The target was a DUF4256 domain-containing protein.

Target sequence: METEVLLNILKERINKSAFVNVEWDKIEDKISKDDKIIQALDYMEETEGEPNIVSYDDKNDKYIIMDTSKESPNRRSYCYDDKALQSRKKNKPENSAMKICEQYGLTMLNEGEYKFLQSLGDFDLKTSSWLLTPDSIRNLGGAIFGDKRYNTCFIYHNGADSYYAARGFRAKIEI

Starting nanobody, numbered sequentially along the chain: QVQLQESGGGLVQAGGSLRLSCAASGNIGSIYYMGWYRQAPGKEREFVAAILKDGSAYYADSVKGRFTISRDNAKNTVYLQMNSLKPEDTAVYYCASHSGKYWGQGTQVTVSS

Folding the sequences together gives this model.
Amino acid sequence: METEVLLNILKERINKSAFVNVEWDKIEDKISKDDKIIQALDYMEETEGEPNIVSYDDKNDKYIIMDTSKESPNRRSYCYDDKALQSRKKNKPENSAMKICEQYGLTMLNEGEYKFLQSLGDFDLKTSSWLLTPDSIRNLGGAIFGDKRYNTCFIYHNGADSYYAARGFRAKIEI
Amino acid sequence: QVQLQESGGGLVQAGGSLRLSCAASGNIGSIYYMGWYRQAPGKEREFVAAILKDGSAYYADSVKGRFTISRDNAKNTVYLQMNSLKPEDTAVYYCASHSGKYWGQGTQVTVSS
Repeated sequence: METEVLLNILKERINKSAFVNVEWDKIEDKISKDDKIIQALDYMEETEGEPNIVSYDDKNDKYIIMDTSKESPNRRSYCYDDKALQSRKKNKPENSAMKICEQYGLTMLNEGEYKFLQSLGDFDLKTSSWLLTPDSIRNLGGAIFGDKRYNTCFIYHNGADSYYAARGFRAKIEI
Repeated sequence: QVQLQESGGGLVQAGGSLRLSCAASGNIGSIYYMGWYRQAPGKEREFVAAILKDGSAYYADSVKGRFTISRDNAKNTVYLQMNSLKPEDTAVYYCASHSGKYWGQGTQVTVSS
């Protein structure tokens, strides 16, 4: 996507859904200086994540951009990570969620970050999203995901090798 | 993988109009970003217009008010309506998707004075 178009889309989204008050010239400057941020933001937008600024870390002067699409972004049907992907003998998905994060410079949301997102609105009412899984669970073969049902944020588990058409992942970037 | 095929190029006099078409393989309604680019001989490829899945359109300054991008999901086609054509609009016009990952073969537009 042309960078000018990408920035105009983000600007319009921030103005429509202002979770954080920002000066656009500052945001534009931070993004335009970093090709890795542009690549990550482009991928989040192209997969319909609807990335938006959701918080500001004033200690580090960093804005946090998360996928704020109502349903999990259009990057679904992936197992959790590359180890799980390589362990499959049949019906191997094209990629894994954690590998995609690595390839595009994204950070998968952890449970705390996901609950924060769910405090801003209603997300994953029909889909679910993989979450960054603690080693204590992953080392036993599992991974965690979340959704919202009955006006309540739920955290679930599954085998890391599982994948579903209605399960994607949500990510963040810092600018 | 997306396959793109442009059509509708040709020779036109300055001040005239042309409509370019970009036919996509598969369901265009699932494609988030579609763009038109152009390249004149000896110049770099430049952005012309883009359209999103929701119909929002974006234009380069050089074509604003003269060109209109649209999409027809039923026909799996994106259009570029080019009005008030100038000799400076002479180029090969390319359709692209996925931030320029997939490109058509291009269609020649020649605007004579």

No experiment lies behind what follows: every structure and every effect on binding was computed.

The first mutant combined Y32L in the nanobody's CDR1 with Y58W in CDR2. Basically, the pair pushed predicted binding far downward. Y32 had rested against target M1, E45, E46 and E48 and hydrogen-bonded to E45, while Y58 had covered target helix residues V5, N8 and I9 and hydrogen-bonded to E12. Both hydroxyls were gone, but the mutant could not be placed reliably, and neither swap could be blamed alone.

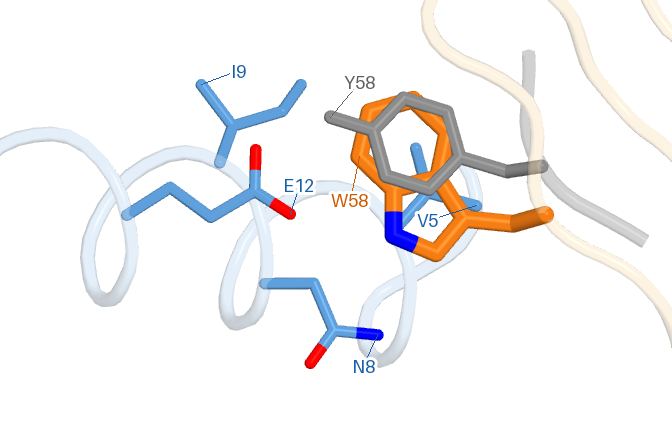
Y58W beside target V5, N8, I9 and E12, with the old side chain gray, the new one orange and target residues blue. Dashes in these pictures mark polar contacts in a single prediction; the text counts only contacts that most of the models share.

Next came S30R in CDR1 with G100K in CDR3. I'd call this pair a predicted winner for binding the target. S30 had only grazed target E48, and G100 had no consistent partner. Now R30 formed a salt bridge to E48 and leaned on target N74, while K100 formed one to target E2. Positive charge plausibly suited these acidic loops, though the credit could not be divided. This mutant became the parent.

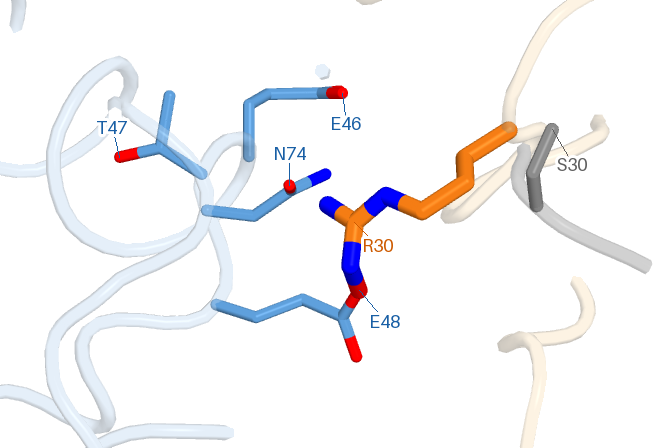
S30R with target E46, T47, E48 and N74.

In terms of predicted binding, Y32W was a large step backward from the parent. Tyrosine had fitted against target E45, E46 and E48, whereas tryptophan left no trustworthy model of the complex. The larger ring may have been hard to accommodate there.

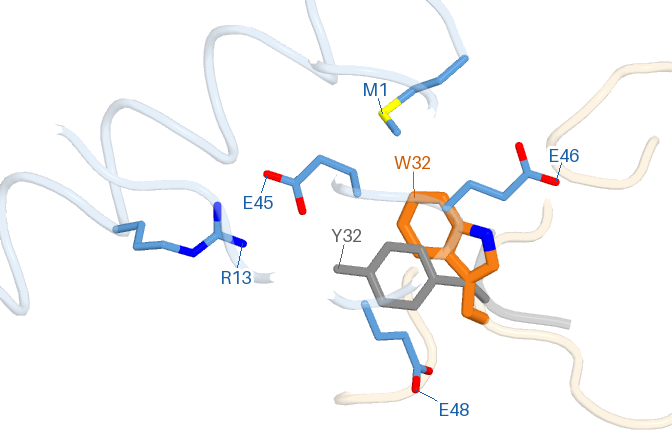
Y32W with target M1, E45, E46 and E48.

With R30K installed, the nanobody was predicted to be about an equivalent binder. Lysine kept the charge but held neither arginine's salt bridge to target E48 nor its contact with N74, suggesting that those interactions added little by themselves. The parent kept R30.

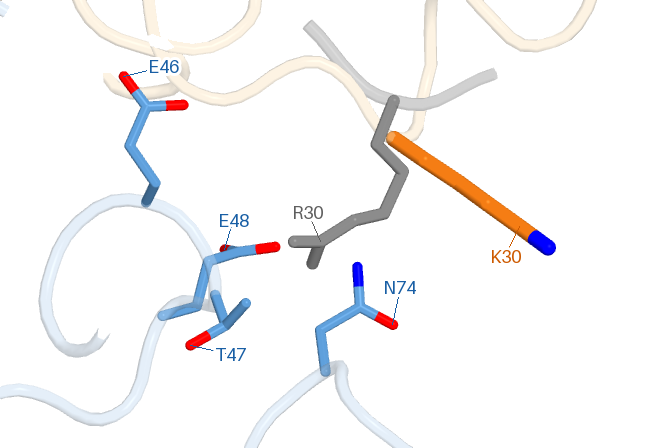
R30K with target E46, T47, E48 and N74.

For Y32S, the direction of predicted binding was steeply downward. No dependable binding arrangement emerged. Serine retained a hydroxyl, but was probably too short to replace tyrosine's packing and hydrogen bonding around target E45.

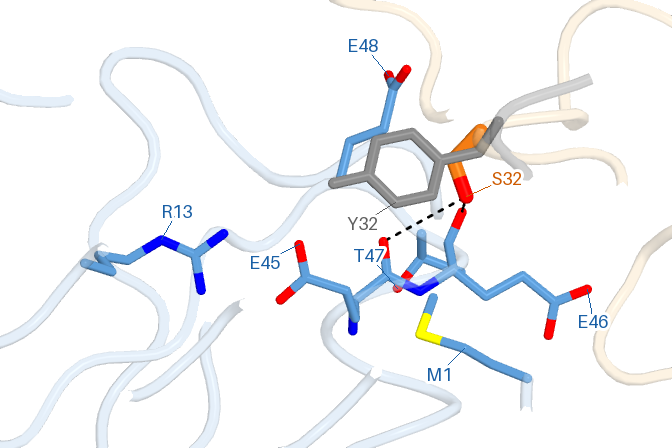
Y32S with target M1, E45, E46 and E48.

Basically, Y58E together with S99A in CDR3 sent predicted binding sharply down. S99 had hydrogen-bonded to target D42, E46 and the backbone of M1, and alanine had no hydroxyl to offer. Glutamate at 58 removed the ring over target V5 and I9 and put negative charge near E12. Either change could have explained why the mutant found no convincing position on the target.

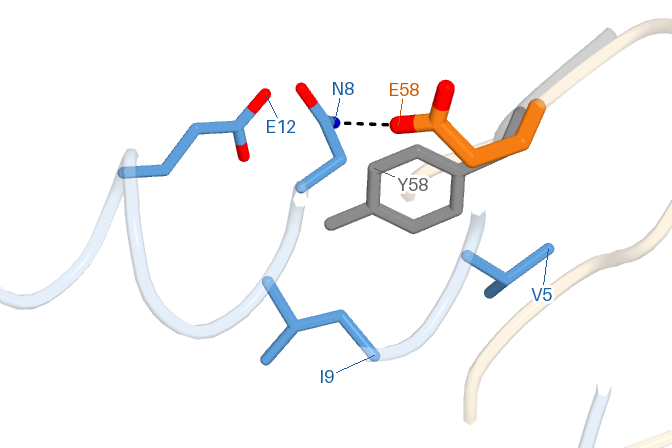
Y58E with target V5, N8, I9 and E12.

I'd call R30L with L52Y in CDR2 a heavy loser for predicted binding. The first swap removed the charge facing target E48, and the second put a larger, more polar group where leucine had touched target I9. The complex was too uncertain to interpret. Since R30K had shown the salt bridge to be dispensable, crowding at 52 was a reasonable but unproven suspect.

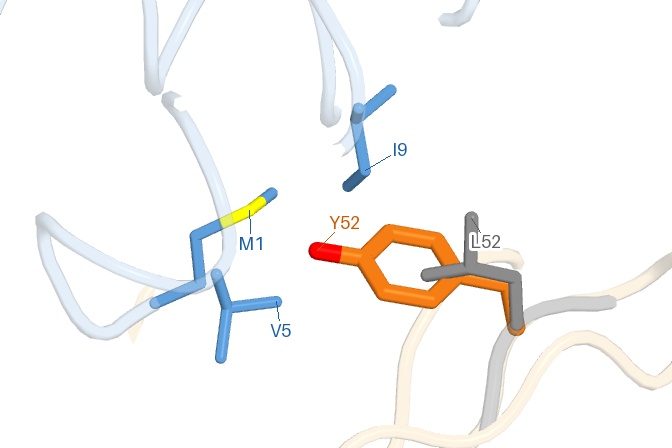
L52Y with target M1, V5 and I9.

In terms of modelled binding, R30S with H98G in CDR3 was neither a gain nor a loss. Serine gave up the salt bridge to target E48 and only brushed N74. H98 had hardly reached target E46, whereas G98 made a backbone-to-backbone hydrogen bond with M1. Meanwhile, neighbouring S99 lost its side-chain bonds to target D42 and E46. Gains and losses may have cancelled, and the parent stayed.

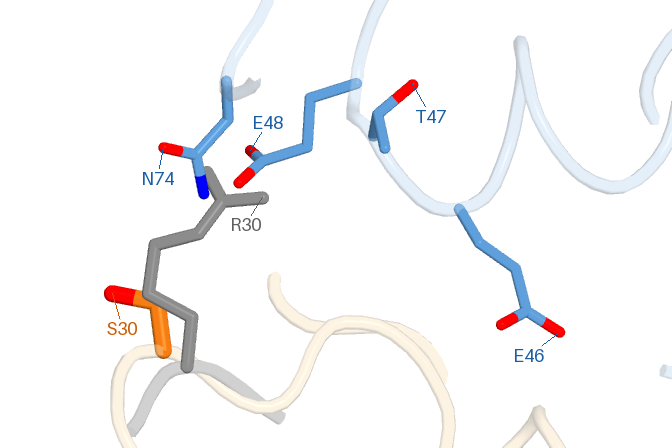
R30S with target E46, T47, E48 and N74.

With A50W installed in CDR2, the nanobody was expected to be a far inferior binder. Alanine had made no lasting target contact, and tryptophan yielded no credible complex. A residue without contacts need not have spare room around it, and this one probably had too little for so large a ring.

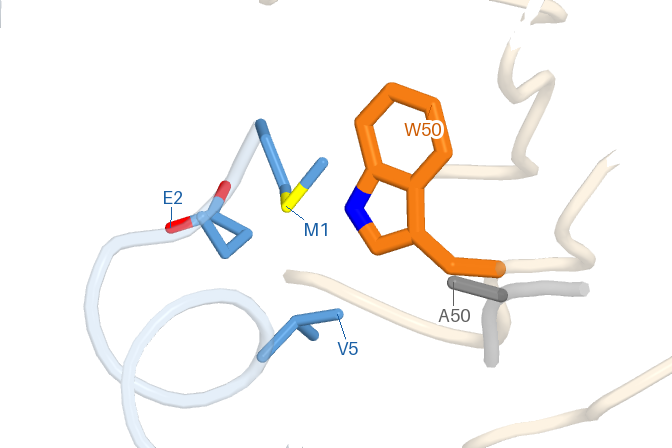
A50W with target M1, E2 and V5.

For K53R in CDR2, predicted binding moved upward. Both lysine and arginine formed a salt bridge to target E48, and S99 actually lost a hydrogen bond to target E46, so the contacts did not explain the gain. Arginine's broad, flat charged group may have met the carboxylate more favorably. R53 was carried forward in the new parent.

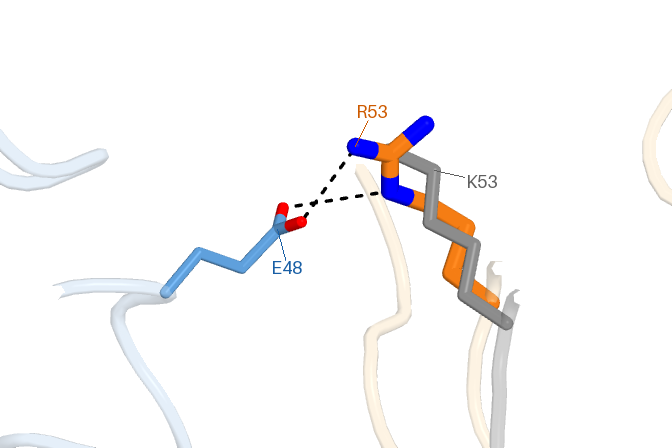
K53R with target E48.

Basically, S99N lowered predicted binding. Asparagine preserved the hydrogen bonds to target D42 and the M1 backbone, but lost serine's packing on E46 and the bond from its own backbone to that residue. The bigger side chain probably kept CDR3 from sitting as close.

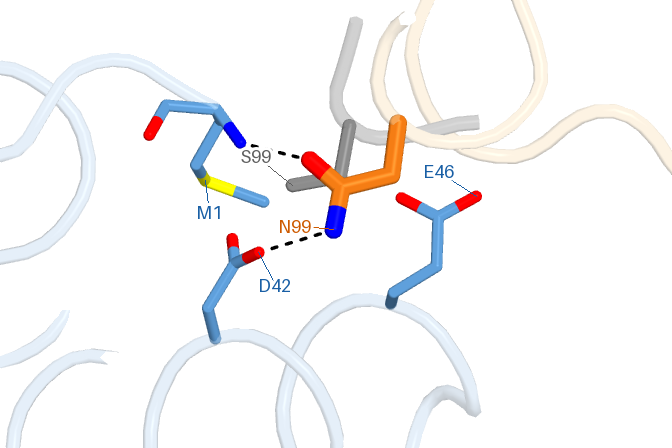
S99N with target M1, D42 and E46.

I'd call L52F with Y58W, both in CDR2, a loser by a wide predicted margin. The parent's leucine and tyrosine had both rested on target I9, and the mutant had no well-defined placement. Enlarging both may have overfilled the space against that helix, although neither swap was tested alone.

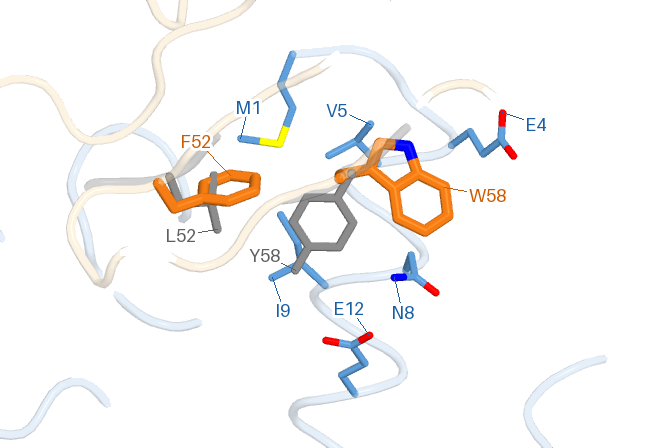
Y58W and L52F with target V5, N8, I9 and E12.

In terms of predicted binding, Y32F with R53Y was a step back from the parent. F32 still lay against target E45, E46 and E48, and touched M1, but had no hydroxyl to bond to E45. Y53 lost the salt bridge to E48 and found no stable substitute. Either lost polar interaction could have accounted for the decline.

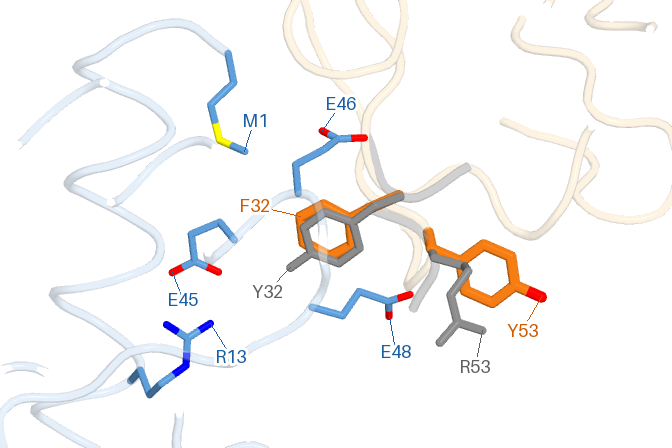
Y32F and R53Y with target M1, E45, E46 and E48.

With Y58S installed, the nanobody was predicted to bind far less well. Tyrosine had spanned target V5, N8 and I9 and reached E12, while serine gave no reliable complex. This lone swap suggested that a hydroxyl was not enough without the ring's hydrophobic surface and reach.

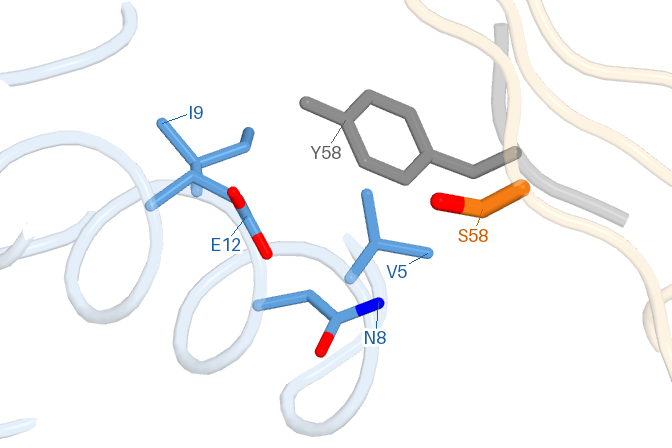
Y58S with target V5, N8, I9 and E12.

For R53H with K100R, predicted binding went a long way down. R100 maintained lysine's salt bridge to target E2, but histidine, shorter than arginine and mostly uncharged, lost hold of E48. R30 also shifted its packing from target N74 to E48. The contacts pointed toward position 53, though a cost from K100R could not be excluded.

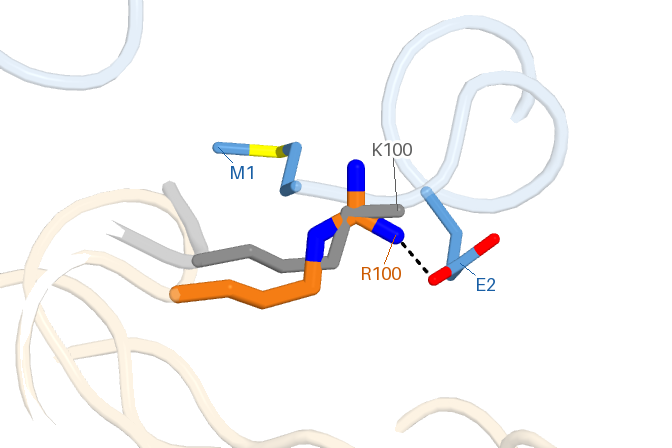
K100R with target M1 and E2.

Basically, Y32N pushed predicted binding upward. Asparagine gave up tyrosine's packing on target E45 but hydrogen-bonded to that residue's backbone, and still touched E46 and E48. The nanobody backbone at both N32 and Y33 gained hydrogen bonds to E46, and K100 now packed against target M1. The compact amide seemingly let CDR1 settle closer while supplying a bond that serine may have been too short to make. This swap was kept.

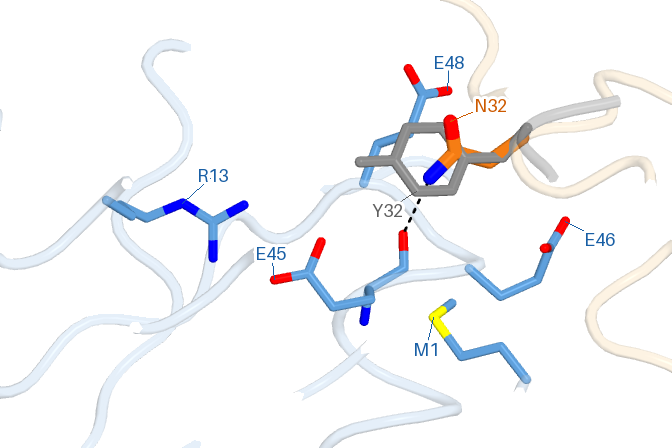
Y32N with target M1, E45, E46 and E48.

The best design overall carried S30R, Y32N, K53R and G100K. It had a confidently modelled interface and was predicted to bind far better than the starting nanobody.

Final sequence: QVQLQESGGGLVQAGGSLRLSCAASGNIGRINYMGWYRQAPGKEREFVAAILRDGSAYYADSVKGRFTISRDNAKNTVYLQMNSLKPEDTAVYYCASHSKKYWGQGTQVTVSS

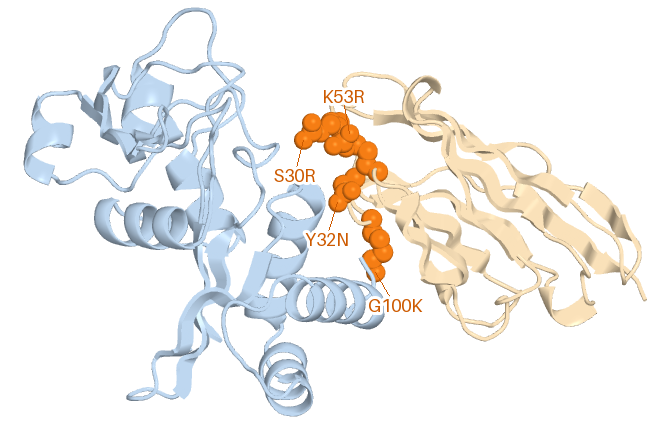
The whole final complex, with the target pale blue, the nanobody pale orange and the side chains that differ from the start as orange spheres.

For this target, the predictions favored positive charge facing its acidic loops: arginine at nanobody position 53 against target E48, and lysine at 100 against target E2, which framework Y37 also hydrogen-bonded in the final model. Arginine at 30 reached E48 too, but was replaceable by lysine, and K100 was only ever introduced alongside it.

Around target D42, E45 and E46, the predictions favored compact hydrogen-bonding residues of the right length. Asparagine did best at 32, ahead of tyrosine, with tryptophan and serine far behind, while serine beat asparagine at 99. The hydrophobic patch at target V5 and I9 was best served by the original Y58 and L52, with framework F47 alongside.

The changes to avoid, by these predictions, were tryptophan at 50 and serine at 58. Larger rings at 52 or 58, glutamate at 58, alanine at 99 and loss of the positive charge at 53 also looked unfavorable, though each was seen only in combination with another swap.